Client: The target is an ASCH domain-containing protein from Methanoregula sp.: MAPGGGVMLLFKPYHVWPIWMKEKTETRRLWKRQRAILGSRHQAQTKMYSNEYFAKLDIIEIYQQPLGAMTEQDAKAEGGYTLAQYRHVLEEINGTPWDDKQVVFVVRFEKVPFDHYGTVQQPWLTKEGLQLQNLYLNHLDAVRGACSA

The starting nanobody, numbered sequentially, is: QVQLVESGGGLVQAGDSLRLSCAASGRTFSDYRFGWFRQALGKEREFVAVISYSGGVKYYTDSVKGRFTISRDNAKNTVYLQMNSLKPEDTAVYYCARDDPNAFGRYDQLSKYAYWGQGTQVTVSS

A model of the two together, with the target as the first chain:
């Protein structure tokens, strides 16, 4: 990690596309201590211990919320989910059952536009970017199937 | 290259209002955060306000909260600073700045901004 620089935020690969498309604008974290800095720009990465990032995110709000206080709009902001779908996704990510009383950090962010940095200004049009779209869509299909069964 | 041109400064009395404008050149105005900074004689340049891409998120230094309002008009490529209830302590050269998307760190650091205007003088007499 670079000293004095931005804190990286780790995401599942299937969350890259919705972050790029601004469908995912917040993330809920089971941190013991706040790890994001309000008003700072952070790297968004899918791999720990890597210099590769897929986006830069400006942190615009941080607060704590019990999971039971989430709304449908909150779930949509997490990546285009319904509440029922997001509950399933979060249980998969954390490996623990949903608990309405569990307090999480909510980190809200704005994606920095790609044409401001890097040599690839529209990464979603590349072969690699379209593979990430498929990953997200397949993830959504799987979540929808799990919640309908 | 982007150019930033501030206007609207002047000499006013304490309690008066002023509106500063920052005209930005270029086609991608709506893709950047913009900030206002100020520099009083003999002091370091300091953060005043910043506005997000959409205009929905705004931050201010404590000494101007409730008195100053930053806004933007993406159709006119212009950022504004409405300054109400002006005090002699607000006397400074005011600079408009455009965020550097490649820089990490907090919005209130000078290093976060890649382009700067020439500044406009605001003088508040008591």
């Amino acid at each position: 990690m670079a000293p004095g620089g931005g804190v990286m935020l780790l995401f599942k690969p299937y969350h890259v596309w919705p972050i790029w498309m601004k469908e995912k604008t917040e993330t809920r974290r089971l941190w013991k201590r706040q790890r994001a800095i309000l008003g700072s720009r952070h790297q968004a990465q899918t791999k720990m211990y890597s210099n590769e990032y897929f986006a830069k995110l400006d942190i615009i709000e941080i607060y704590q919320q019990p999971l039971g206080a989430m709304t449908e709009q909150d779930a949509k902001a997490e990546g285009g989910y319904t509440l029922a779908q997001y509950r399933h996704v979060l249980e998969e990510i954390n490996g623990t059952p949903w608990d309405d009383k569990q307090v999480v950090f909510v980190v809200r962010f704005e994606k920095v536009p790609f044409d401001h940095y890097g040599t690839v200004q529209q990464p979603w049009l590349t072969k690699e970017g379209l593979q990430l779209q498929n990953l997200y869509l397949n993830h959504l299909d799987a979540v929808r199937g799990a919640c309908s069964a | 290259q982007v150019q930033l041109v501030e206007s609207g400064g002047g000499l006013v009395q304490a309690g008066d209002s002023l509106r500063l404008s920052c005209a930005a050149s270029g086609r991608t105005f709506s893709d950047y955060r913009f900030g206002w900074f100020r520099q009083a004689l003999g002091k370091e340049r300091e953060f005043v306000a910043v506005i997000s891409y959409s205009g929905g998120v705004k931050y201010y230094t404590d000494s101007v909260k409730g008195r100053f309002t930053i806004s933007r008009d993406n159709a006119k490529n212009t950022v504004y600073l409405q300054m109400n209830s002006l005090k002699p302590e607000d006397t400074a050269v005011y600079y408009c700045a455009r965020d550097d998307p490649n820089a990490f760190g907090r919005y209130d650091q000078l290093s976060k901004y890649a382009y700067w205007g020439q500044g406009t003088q605001v003088t508040v007499s008591s």

Consultant: All structures and binding changes here are computed by a model that judges each variant's interface, and none are measured.

Client: Could Pro101 to Ser with Lys112 to Tyr cost the binder some of its grip?

Consultant: Yes, the predicted grip loosens greatly. In CDR3, Pro101 rests against target His116, and its backbone hydrogen-bonds to target Arg41 and Lys56. Serine may make that loop too flexible. Replacing binder Lys112 removes a positive charge near Arg41, but the variant has no reliable pose, so neither effect can be traced.

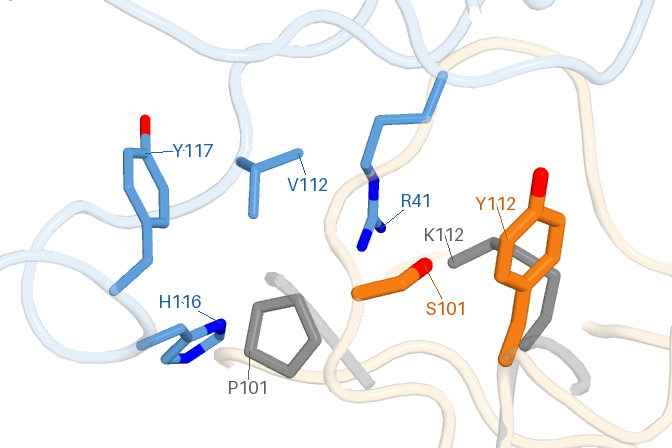
Pro101 to Ser and Lys112 to Tyr, overlaid on the earlier pose near target Arg41 and His116, with old side chains gray, new ones orange and target residues blue. Here and below, any dashes link polar atoms that lie close in one sampled model; the description keeps to bonds found in a majority of the models.

Client: What affinity change is expected for Asp31 to Ser with Phe104 to Leu?

Consultant: A large predicted increase, making this the best design so far. In CDR1, Ser31 hydrogen-bonds to target Asp115 and, through its backbone, to His116. The old aspartate probably repelled Asp115. In CDR3, the smaller Leu104 still meets target Arg41, Gln43 and Lys56, though no longer His42. Either substitution could drive the gain.

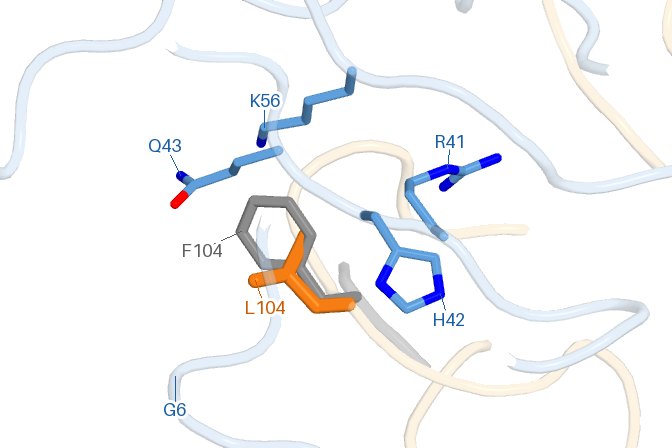
Phe104 to Leu, beside target Arg41, His42, Gln43 and Lys56.

Client: Do Tyr32 to Asp, Tyr53 to Phe and Pro101 to Ser improve on that design?

Consultant: No, they are a big step backward in the prediction, with no dependable pose. Tyr32 in CDR1 loses the ring that lies against target His116. Tyr53 in CDR2 hydrogen-bonds to target Arg41 and Asp58, and phenylalanine lacks the hydroxyl for that. Ser101 may again loosen CDR3.

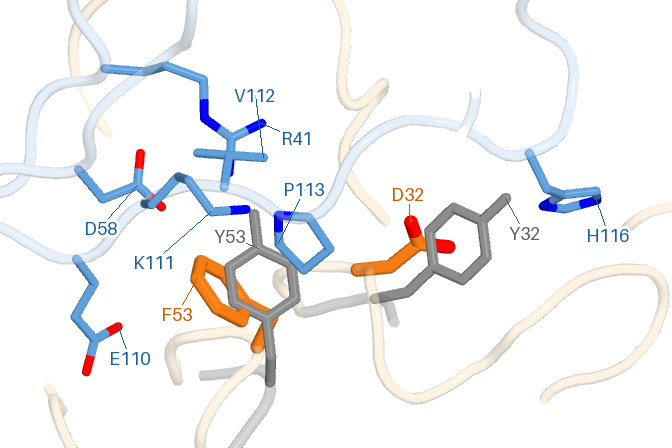
Tyr53 to Phe and Tyr32 to Asp, with target Arg41, Asp58 and His116.

Client: Do Ser31 to Asn, Tyr53 to Ile and Pro101 to Trp strengthen or weaken the complex?

Consultant: They weaken the modelled complex. Asn31 drops serine's hydrogen bonds, and Ile53 keeps contact with target Val112 and Pro113 but loses the bonds to Arg41 and Asp58. Bulky Trp101 reaches target Lys56, Phe114 and their neighbours, yet binder Asp100, Asn102 and Arg106 each lose a hydrogen bond. The added surface apparently cannot compensate.

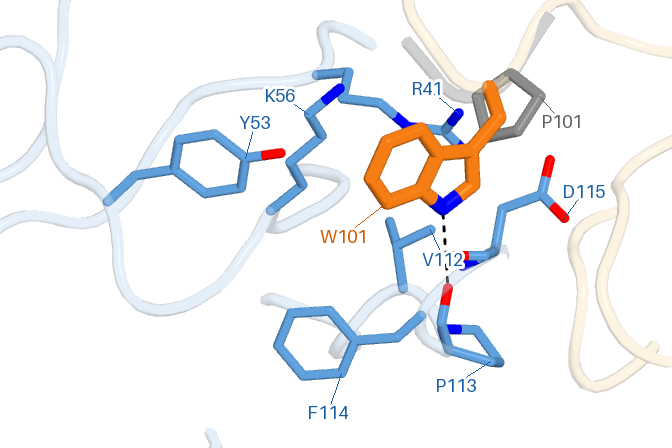
Pro101 to Trp, among target Arg41, Lys56, Val112 and Phe114.

Client: How should Ser52 to Asn with Asn102 to Asp compare with the best design so far?

Consultant: Binding is likely improved in the model, and both are carried forward. In CDR2, Ser52 only grazes target Glu110, whereas the longer asparagine hydrogen-bonds to it. In CDR3, Asp102 replaces hydrogen bonds to target Lys56 with a salt bridge. Both suit their charged partners, so the credit can't be divided.

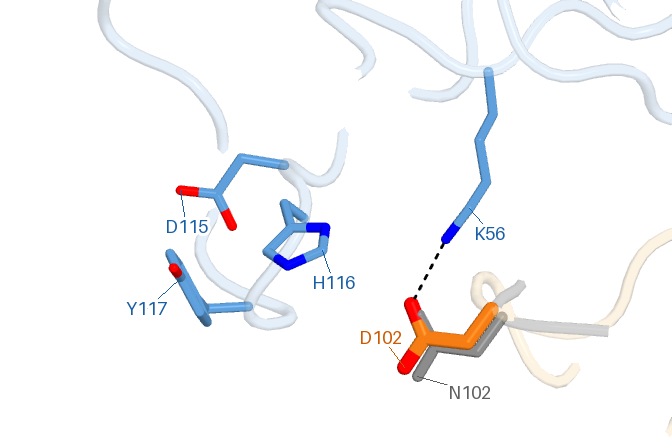
Asn102 to Asp, beside target Lys56, His116 and Tyr117.

Client: Do Asn52 to Leu, Gly105 to Asp and Tyr107 to Ser reduce affinity?

Consultant: Yes, predicted affinity falls sharply, and the pose becomes uncertain. Leucine cannot keep the hydrogen bond to target Glu110. In CDR3, Gly105 and Tyr107 pair backbone to backbone with target Arg41 and Gly39, respectively. A side chain at 105 may crowd that pairing, while Ser107 lacks the ring that covers Gly39.

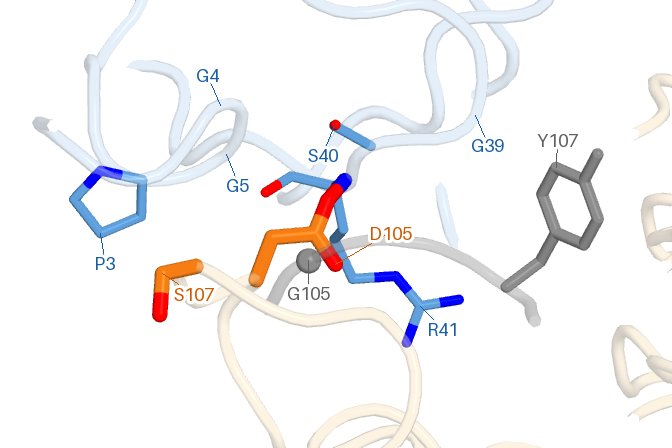
Gly105 to Asp and Tyr107 to Ser, along target Gly39, Ser40 and Arg41.

Client: Could Ser54 to Gly, Tyr59 to Pro and Asp102 to Thr loosen the grip?

Consultant: Yes, the computed grip loosens a lot. In CDR2, Gly54 gives up a hydrogen bond to target Glu110, and Pro59 gives up one to the backbone of target Ile59. Neutral Thr102 cannot form the salt bridge with target Lys56. Binder Arg106 also loses its hold on target Ile37, Leu38 and Ser40.

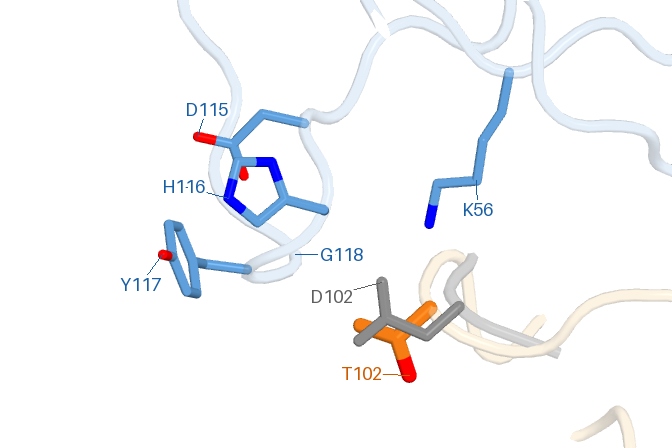
Asp102 to Thr, near target Lys56, His116, Tyr117 and Gly118.

Client: What is expected of Arg33 to Pro, Tyr53 to Phe and Tyr107 to Gln?

Consultant: A large drop in predicted affinity, with no trustworthy pose. Arg33 in CDR1 sits near the like-charged target Arg41, but also forms a salt bridge with target Asp58, to which Tyr53 hydrogen-bonds. Proline and phenylalanine can make neither link, which may leave Asp58 unpartnered. Gln107 also removes the ring over target Gly39.

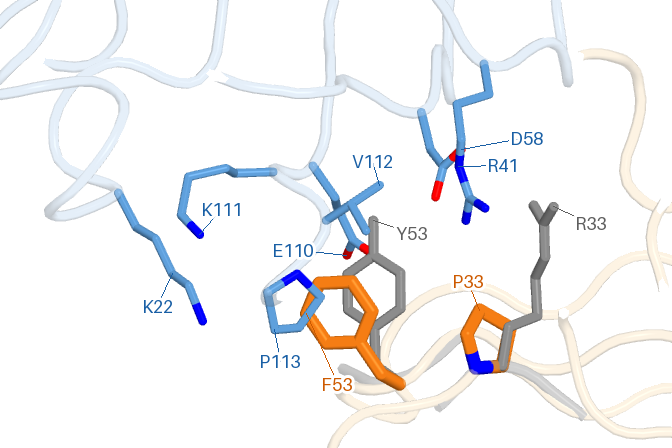
Tyr53 to Phe and Arg33 to Pro, overlaid on the earlier pose near target Arg41, Asp58 and Glu110.

Client: Is Asn52 to Asp with Tyr107 to Ile an improvement?

Consultant: No, it's predicted to be a major setback, without a settled pose. Asp52 would put a negative charge where asparagine hydrogen-bonds to target Glu110, inviting repulsion. Branched isoleucine may also fit over target Gly39 less well than a flat ring.

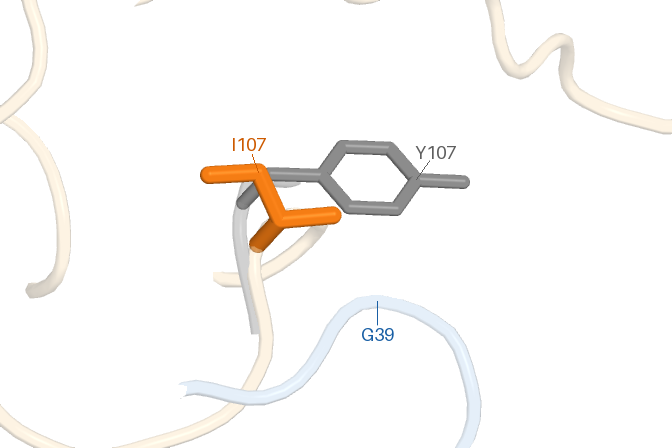
Tyr107 to Ile, next to target Gly39.

Client: Do Ser54 to Asp, Asp102 to Val and Arg106 to Lys strengthen or weaken the complex?

Consultant: They weaken it greatly in the model. Asp54 trades a hydrogen bond to target Glu110 for a like-charge encounter. Val102 bonds to target Lys56 through its backbone but has no salt bridge. In CDR3, Lys106 still touches target Ser40 but loses arginine's contact with Ile37 and bond to the Leu38 backbone, so charge alone seems not to preserve those contacts.

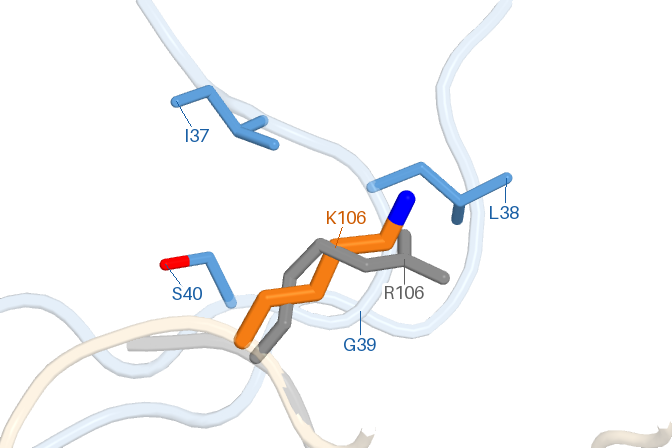
Arg106 to Lys, beside target Ile37, Leu38 and Ser40.

Client: What is the outlook for Thr28 to Asn, Gly56 to Arg and Ala103 to Ser?

Consultant: Predicted binding improves, so this becomes the best design so far. Binder Gly56 in CDR2 has no stable contact, whereas arginine forms a salt bridge with target Glu110. That is the likeliest cause, though it isn't isolated. Asn28 in CDR1 leans on target Val120 as threonine does, and Ser103 in CDR3, like alanine, only brushes target Arg41.

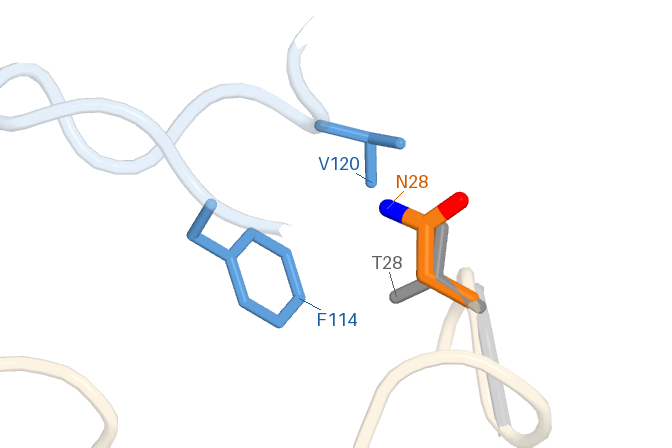
Thr28 to Asn, near target Phe114 and Val120.

Client: Do Tyr53 to Thr, Asp102 to Asn and Gly105 to Pro lower affinity?

Consultant: Yes, computed affinity drops steeply, and no convincing pose emerges. Threonine is probably too short to replace Tyr53, which bonds to target Asp58 and lies along Glu110 through Pro113. Asn102 removes the charge that pairs with target Lys56. Proline has no backbone NH and restricts the loop, which could break Gly105's pairing with target Arg41.

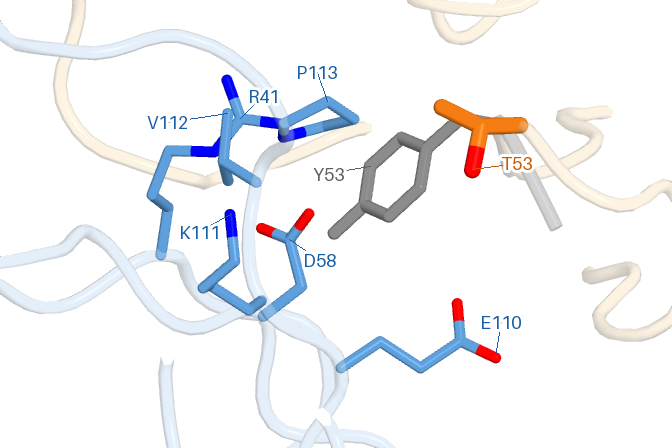
Tyr53 to Thr, overlaid on the earlier pose near target Asp58, Glu110 and Pro113.

Client: Could Ser31 to Leu with Tyr59 to Leu cost some grip?

Consultant: Yes, a great deal, according to the prediction. Leu31 touches target Pro113 and Phe114, just as serine now does. Binder Leu59 meets target Leu38 but loses the hydrogen bond to the backbone of target Ile59. Contacts with target Val120, Lys111 and Ile37 also vanish, suggesting a wider shift.

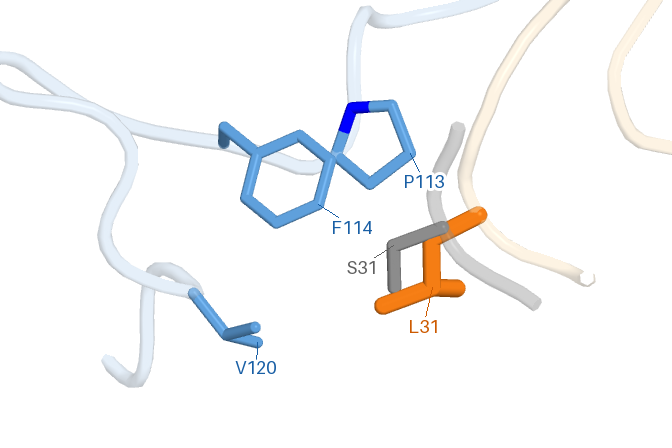
Ser31 to Leu, with target Pro113, Phe114 and Val120.

Client: What affinity change is expected for Asn28 to Gly with Ser54 to Asp?

Consultant: A large predicted decrease. Gly28 loses contact with target Val120, and Asp54 again faces target Glu110 with the same charge. Binder Ser31 and Tyr32 both leave target Phe114. Both variants carrying Asp54 fare poorly, which fits repulsion, although neither changes that residue alone.

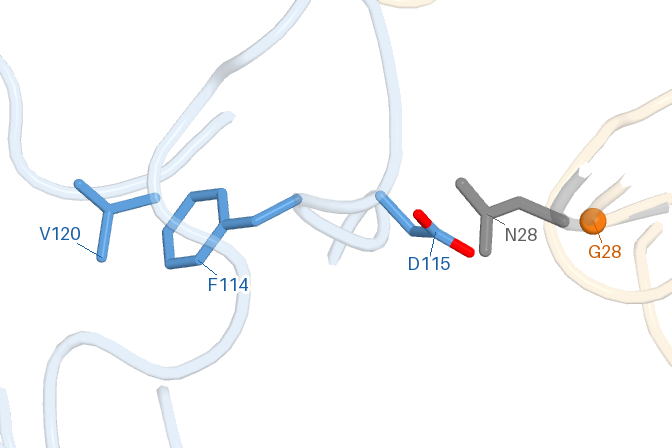
Asn28 to Gly, near target Phe114, Asp115 and Val120.

Client: Does Asn28 to Gln with Asp99 to Asn improve on the best design so far?

Consultant: No, the model puts it far behind and cannot place it reliably. Asp99 in CDR3 forms a salt bridge with target Arg41, which neutral asparagine cannot keep. That seems a likelier cause than lengthening the side chain beside target Val120, but the two aren't separated.

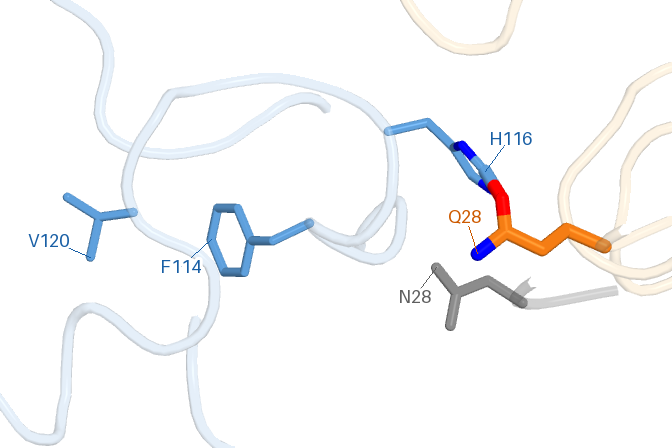
Asn28 to Gln, near target Phe114, His116 and Val120.

Client: Does Tyr32 to Phe with Lys112 to Ser strengthen or weaken the complex?

Consultant: It weakens the predicted complex. Tyr32 rests on target Phe114, while Phe32 has no lasting contact, and binder Asn28, Ser31 and Pro101 each lose an interaction. Binder residue 112 makes no stable contact before or after. The contacts don't explain why such modest changes spread so far.

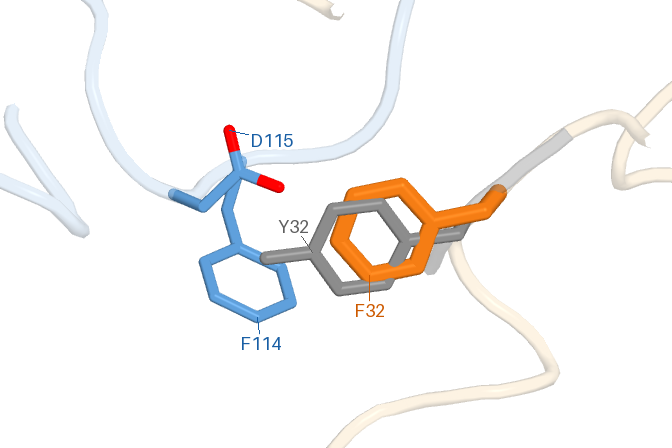
Tyr32 to Phe, beside target Phe114 and Asp115.

Client: Which design is best overall?

Consultant: The one carrying Asn28, Ser31, Asn52, Arg56, Asp102, Ser103 and Leu104, which has a confidently modelled interface and is predicted to bind far better than the start: QVQLVESGGGLVQAGDSLRLSCAASGRNFSSYRFGWFRQALGKEREFVAVINYSGRVKYYTDSVKGRFTISRDNAKNTVYLQMNSLKPEDTAVYYCARDDPDSLGRYDQLSKYAYWGQGTQVTVSS

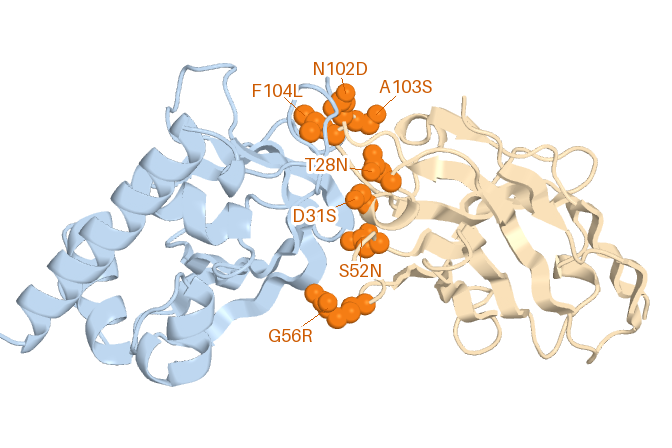
The whole final complex, with the target pale blue, the binder pale orange and side chains that differ from the start as orange spheres.

Client: What does this target want from a binder?

Consultant: The predictions favor matching its charges, though every variant combines substitutions, so individual roles remain inferred. Target Glu110 suits hydrogen-bond donors and a positive charge, supplied by binder Asn52, Ser54 and Arg56. Target Arg41 and Lys56 suit the acidic binder residues Asp99 and Asp102, while target Asp58 pairs with binder Arg33 and Tyr53.

They also favor keeping the binder's Pro101 and Gly105 for loop shape, Arg106 for its backbone partner, and tyrosines at 32, 53, 59 and 107 for their rings or hydrogen bonds. A small neutral serine suits binder position 31, and leucine suffices at 104. Avoid acidic side chains near target Glu110 or Asp115, prolines that disrupt existing bonds, and trading hydrogen bonds for hydrophobic bulk.